The target is the LytTR family transcriptional regulator DNA-binding domain-containing protein from Priestia.

Target sequence: MKIKKCEENLIIQKRNEIYFLVFLDILYIERFGNLTIIHTEEDEISIRFSLHRLIDFLPSYFIRSHKSYIVNIKKVKQMKVLAGDSTTYEAFFKYEKSALITKDKVSLLVR

Starting minibinder sequence: NEEDREAREAVERLANQYIRYVEKRGWAKKDREKAIGRLQGLIAALPSLDAKEAVREFFKALDFVQDVLEGSPIEAGALNQ

Backbone model:
Amino acid sequence: MKIKKCEENLIIQKRNEIYFLVFLDILYIERFGNLTIIHTEEDEISIRFSLHRLIDFLPSYFIRSHKSYIVNIKKVKQMKVLAGDSTTYEAFFKYEKSALITKDKVSLLVR
Amino acid sequence: NEEDREAREAVERLANQYIRYVEKRGWAKKDREKAIGRLQGLIAALPSLDAKEAVREFFKALDFVQDVLEGSPIEAGALNQ
């Protein structure tokens, strides 16, 4: 499997298929178990590729918001403090999806 | 109280989101069952937990699930590239 990019797309080349993911269609990316799940407007694409490596193929508006998340700030609808843990925010997207973002990353976004 | 309700709702939403991930992915069946069972157990316990307990128990459950699935083989043909 190879990861590439062009101006508007993340390109995922697998053995028998190639995914062209428009960056602005990607909501967030999540590490879960031993998989990385790319959440898009249309579907979810699972790959074996670390978030640490993947961030280098993404535009600067993708933020490593948490150890387990990369968030597309352009697609966040709302952020709320996670009740019960003031060091963590929940970032909400379309389709009732959410990801986590740490307080110190939120502070950098609203300096 | 309202903080407790908000925390329980957020944890339940996140836990159900992870259950859906596990159900749609190709990890080994017994590992998927362990992960789903742990998350369902968390959801069932939420009414007895206050806000801080709910979030703490959520992260404990998530750590368990991550450990189980990190070492789990992906079944042939799912994501083996």

All structures here, and all gains, losses and ties, are computed estimates rather than measurements.

## Candidate 1: Q17Y

Gln17, on the binder's first helix, hydrogen-bonds to the backbone of target Ser98. Does Q17Y undermine what the starting design is predicted to do well?

Result: No, it is predicted to keep pace, and the start remains the incumbent. Tyr17 rests against target Glu30 and hydrogen-bonds to it, while binder Tyr21 loses its contacts with target Tyr28 and Glu30. The gain and loss may cancel.

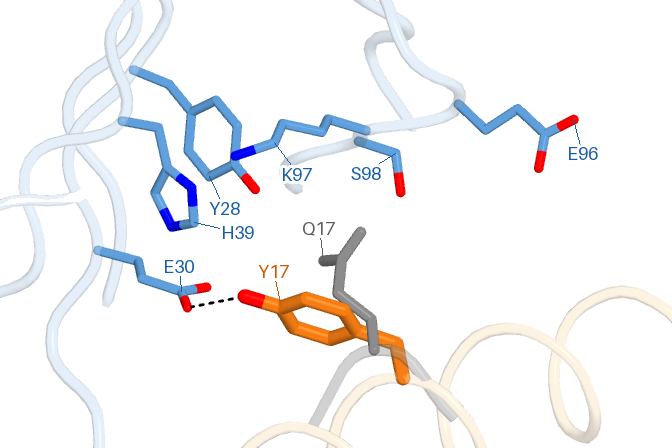
Q17Y near target Tyr28, Glu30 and Ser98, with the old side chain gray, the new one orange and target residues blue. These views use one predicted model apiece and draw its polar contacts as dashes; the text counts only contacts that most of the models share.

## Candidate 2: V55G/Q66Y

On the binder's third helix, Val55 lies against target Leu82, Gly84 and Asp85, while Gln66 touches target Phe32 and hydrogen-bonds to the Gly33 backbone. Would V55G/Q66Y help or hurt the interaction?

Result: Hurt, and badly, in the prediction. Gly55 only grazes target Gly84, which binder Lys52 no longer touches. Tyr66 stays against target Phe32 and bonds to the Arg31 backbone instead. Lost valine packing is a plausible cause, but the two edits cannot be separated.

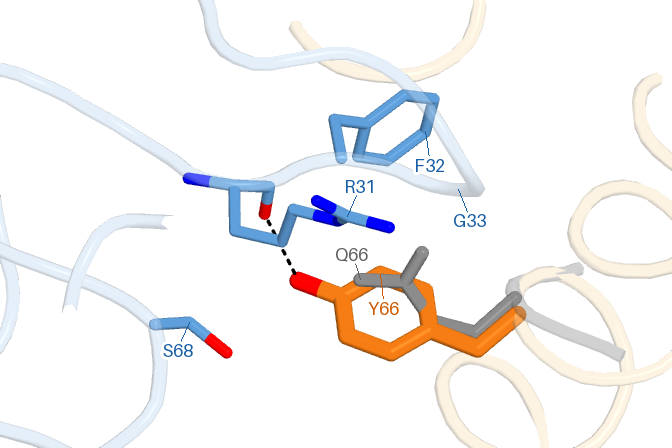
Q66Y beside target Arg31, Phe32, Gly33 and Ser68.

## Candidate 3: V22L

Val22, on the binder's first helix, touches target Phe32. Does V22L compromise predicted binding relative to the incumbent?

Result: No, it is a predicted improvement and becomes the incumbent. Leu22 meets the same ring, and its longer side chain probably fills the space better. Contacts also shift elsewhere: for example, binder Leu69 reaches target Gly33, while binder Gln17 loses its bond to target Ser98.

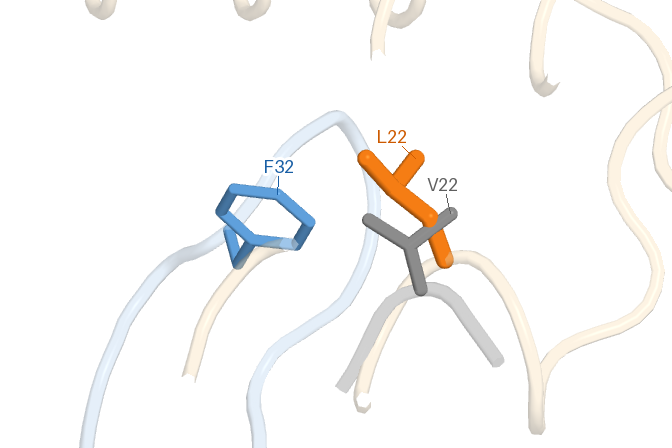
V22L beside target Phe32.

## Candidate 4: W27G

Trp27, in a binder loop, covers target Phe32 and Leu35 and hydrogen-bonds to Asn34. Does W27G undermine what the incumbent does well?

Result: Yes, it is predicted to undermine it severely. The binder cannot be placed reliably on the target, so its new contacts are unknown. Glycine removes a broad nonpolar surface and probably loosens the loop too.

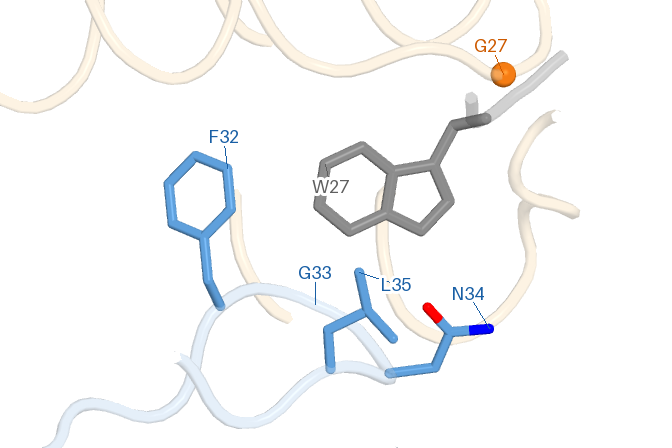
W27G near target Phe32, Gly33, Asn34 and Leu35.

## Candidate 5: Q17K/Y21H

In the incumbent, Gln17 only brushes target Tyr28, Glu30 and Ser98. One helical turn along, binder Tyr21 sits against target Glu30, Phe32, Ile37 and His39, hydrogen-bonding to Glu30 and His39. Would Q17K/Y21H help or hurt?

Result: Help, by the prediction, and both edits are carried forward. Lys17 forms a salt bridge with target Glu30 and hydrogen bonds with Tyr28 and Tyr69. Binder His21 gives up target His39 but keeps the tyrosine's other partners. A positive charge and a compact polar ring may together suit the surface around the acidic Glu30, though neither edit can be credited alone.

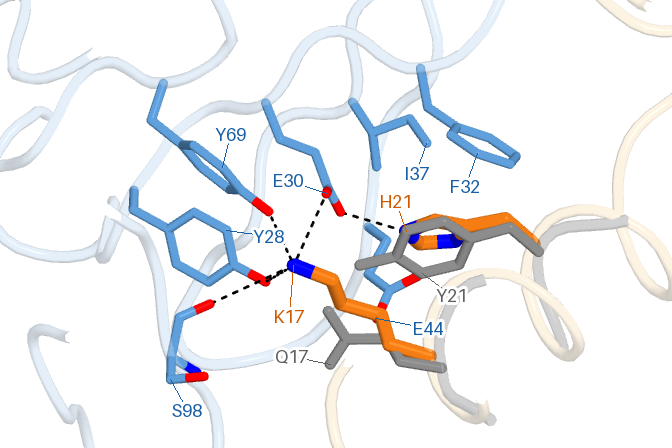
Q17K/Y21H among target Tyr28, Glu30, Phe32, Ile37 and Tyr69.

## Candidate 6: K17Q/R25Y

Binder Lys17 engages target Tyr28, Glu30 and Tyr69. Arg25, in a binder loop, lies across target Leu35 and Ile37, with a salt bridge to Glu44 and a hydrogen bond to Ser46. Does K17Q/R25Y compromise predicted binding?

Result: No, it roughly matches the incumbent in the prediction and is not adopted. Gln17 bonds to the backbone of target Ser98. Tyr25 covers target Leu35, Ile37 and Ser46 and hydrogen-bonds to Glu44. Two salt bridges vanish at little apparent cost, suggesting that neither is essential.

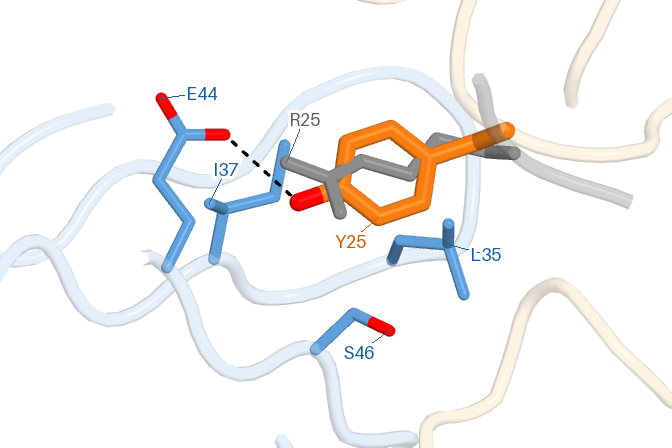
R25Y beside target Leu35, Ile37, Glu44 and Ser46.

## Candidate 7: Y18W

Tyr18, on the binder's first helix, leans on target Phe32 and hydrogen-bonds to Tyr69. Does Y18W undermine the incumbent's fit?

Result: Yes, it is predicted to undermine it. Trp18 still touches target Phe32 but bonds to Glu30 in place of Tyr69, and binder His21 stops resting against Glu30. The larger ring may disturb its neighbor.

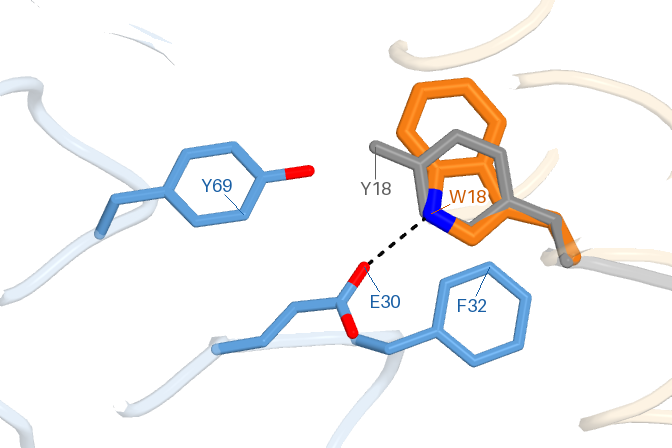
Y18W near target Glu30, Phe32 and Tyr69.

## Candidate 8: L22W

Binder Leu22 sits against target Phe32. Would L22W help or hurt the interaction?

Result: Hurt, by a large predicted margin. Trp22 keeps that contact, but binder Val65 loses target Phe32, binder Arg25 loses target Leu35, and binder Trp27 loses its bond to target Asn34. New polar contacts from binder Asp63 and Gln66 do not make up the difference. Since leucine outdoes both valine and tryptophan, the space seems to suit an intermediate size.

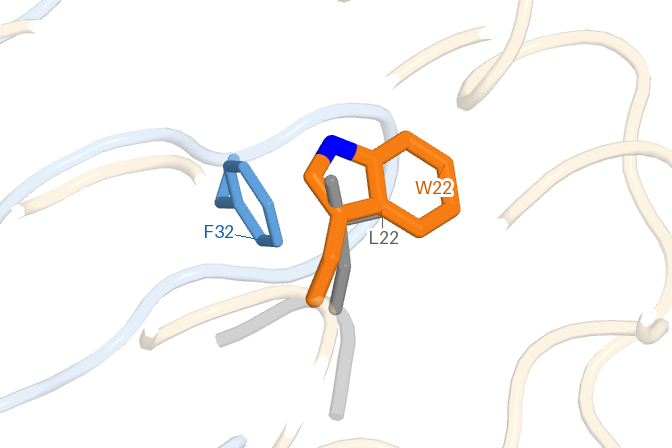
L22W beside target Phe32.

## Candidate 9: I74L

Ile74, in the loop after the binder's third helix, touches target Leu35 and Arg48. Does I74L compromise predicted binding?

Result: No, the two are predicted to be about equal, and Ile74 stays. Leu74 meets the same target residues, so this spot appears to tolerate either branching pattern.

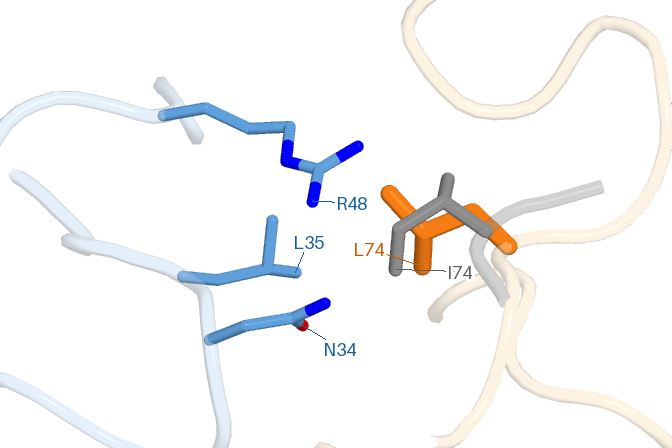
I74L near target Asn34, Leu35 and Arg48.

## Candidate 10: L79I

Leu79, in the binder's tail, contacts target Leu35, Ser46 and Arg48. Does L79I undermine what the incumbent does well?

Result: No, it is predicted to keep pace, though it is not adopted. Ile79 has no lasting contact with the target. Binder Ile74 also loses target Arg48, while binder Gln66 gains target Phe32. The tail's contacts probably contribute little.

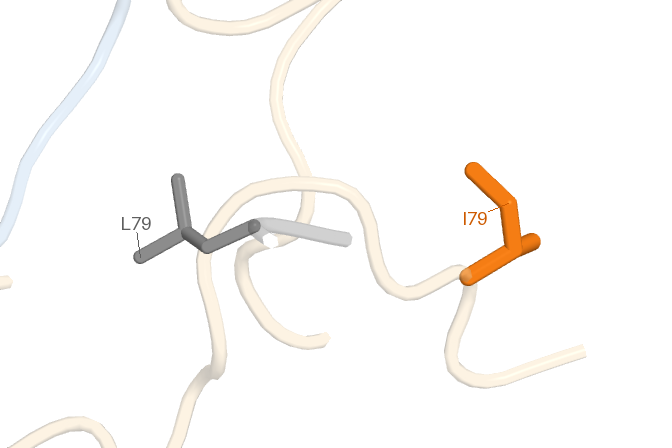
L79I with the old binder laid onto the new pose and no target residue close enough to draw.

## Candidate 11: L62K

Leu62, on the binder's third helix, rests against target Phe32. Would L62K help or hurt?

Result: Help, according to the prediction, and this candidate becomes the incumbent. Lys62 trades the ring contact for a hydrogen bond to target Ser68. Binder Tyr18 loses its bond to target Tyr69, and binder Arg25 slips off target Leu35. Position 62 may lie at the rim of the nonpolar patch, where a long side chain with a charged tip can reach a polar partner.

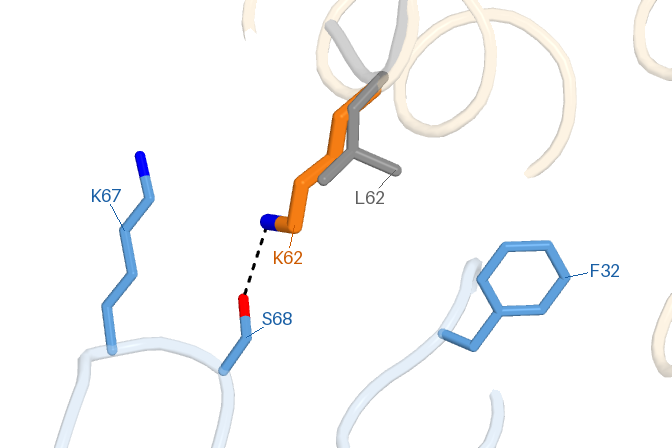
L62K near target Phe32, Lys67 and Ser68.

## Candidate 12: H21W/L69V

Binder His21 hydrogen-bonds to target Glu30 and lies against it, Phe32 and Ile37. Leu69, on the binder's third helix, touches target Phe32 and Gly33. Does H21W/L69V compromise predicted binding?

Result: Yes, binding is predicted to weaken. Trp21 adds a contact with target His39 and bonds to Glu44 instead of Glu30, while the shorter Val69 no longer reaches target Phe32. Binder Lys17 loses several contacts as binder Tyr18 gains others. The cause could be the rearrangement around target Glu30, thinner cover on Phe32, or both.

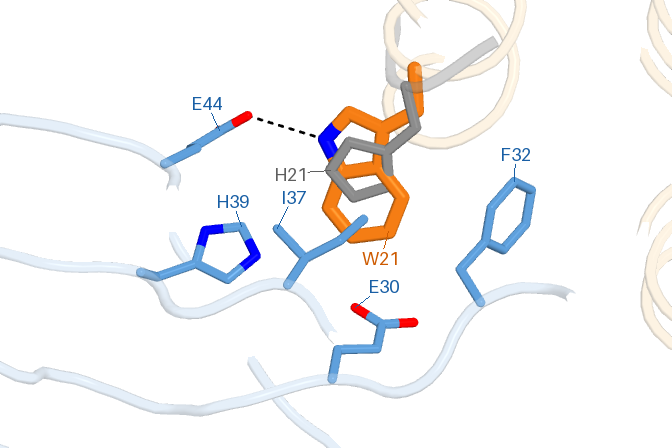
H21W among target Glu30, Phe32, Ile37, His39 and Glu44.

## Candidate 13: W27F/A76S

Binder Trp27 spans target Phe32 and Leu35 and bonds to Asn34, whereas Ala76, in the binder's tail, has no consistent target partner. Does W27F/A76S undermine the incumbent's fit?

Result: No, it is predicted to hold level, and the incumbent stays. Phe27 keeps both nonpolar contacts without the hydrogen bond, and Ser76 remains unengaged. Set beside the glycine variant, this suggests that the aromatic surface at position 27 matters more than its bond to target Asn34.

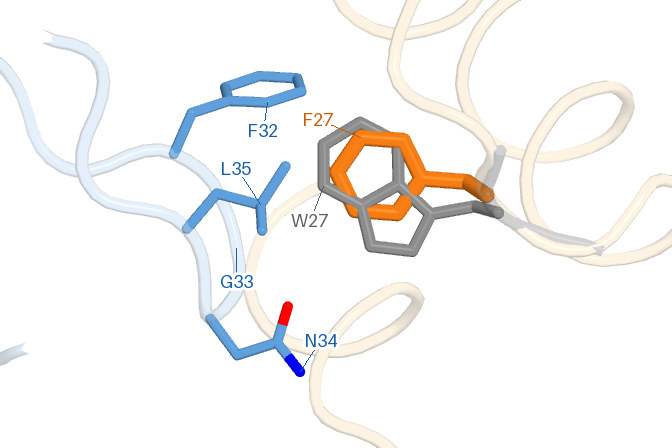
W27F near target Phe32, Gly33, Asn34 and Leu35.

## Candidate 14: A7L/K24R

On the binder's first helix, Ala7 touches target Ala83, and Lys24 forms a salt bridge with target Glu44. Would A7L/K24R help or hurt?

Result: Hurt, with a steep predicted drop. Leu7 reaches target Leu82 as well as Ala83, while Arg24 hardly meets target Glu44. Extra bulk against the target loop or the lost salt bridge could be responsible, but neither edit is tested alone.

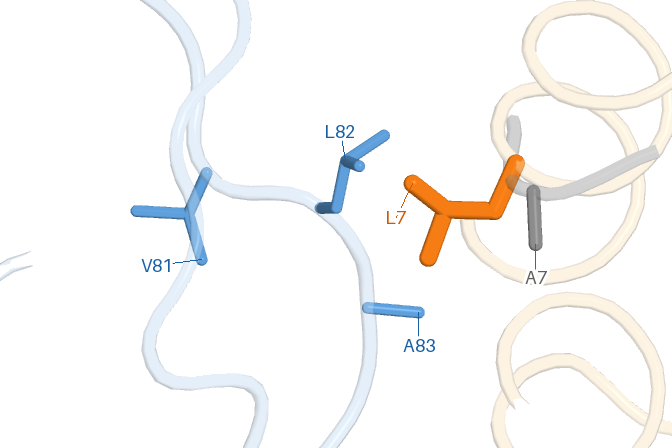
A7L beside target Val81, Leu82 and Ala83.

## Candidate 15: R25Y

Binder Arg25 now touches target Ile37, pairs with Glu44 and hydrogen-bonds to Ser46. Does R25Y on its own compromise predicted binding?

Result: No, it is a predicted near match, and Arg25 stays. Tyr25 again lies over target Leu35, Ile37 and Ser46 and bonds to Glu44. Broader packing may offset the missing charge.

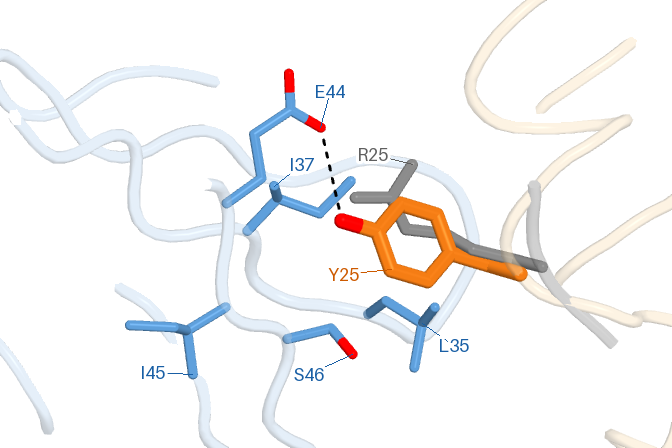
R25Y among target Leu35, Ile37, Glu44, Ile45 and Ser46.

## Candidate 16: F59W

Phe59, on the binder's third helix, contacts target Leu100. Does F59W undermine what the incumbent does well?

Result: No, it is predicted to keep pace, leaving the incumbent in place. Trp59 keeps target Leu100 and adds His66, while binder Lys24 loses its salt bridge with target Glu44. There seems to be room for the larger ring, but no net benefit.

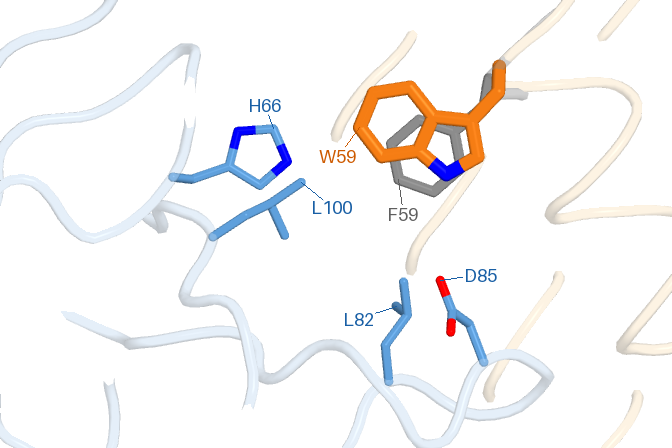
F59W near target His66, Leu82, Asp85 and Leu100.

## What the target wants

The best design overall is candidate 11, which carries Q17K/Y21H/V22L/L62K and is predicted to bind far better than the start.

Final sequence: NEEDREAREAVERLANKYIRHLEKRGWAKKDREKAIGRLQGLIAALPSLDAKEAVREFFKAKDFVQDVLEGSPIEAGALNQ

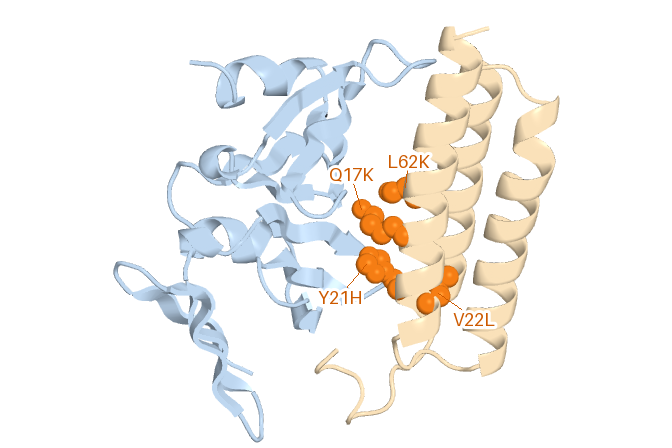
The whole final complex, with the target pale blue, the binder pale orange and side chains that differ from the start as orange spheres.

The predictions favor a binder that encloses target Phe32 in well-fitted nonpolar side chains, here Tyr18, Leu22, Trp27, Val65 and Leu69. Leucine is the best size tried at position 22, tyrosine is preferred to tryptophan at 18, and either tryptophan or phenylalanine serves at 27.

Around that core, they favor polar partners: binder Lys17 and His21 as a pair facing target Glu30, although glutamine at 17 appears tolerable, and binder Lys62 reaching target Ser68. Binder positions 25, 59, 74 and 79 accept the alternatives tried without clear gain.

The predictions argue against glycine at binder position 27 and tryptophan at 18 or 22. They also disfavor V55G/Q66Y, A7L/K24R and H21W/L69V, though the cost within each pair is unassigned. The cautious choice is to keep the incumbent's residues there, including Ala7 and Val55 against the target's Leu82 to Gly84 loop, and Lys24 opposite target Glu44.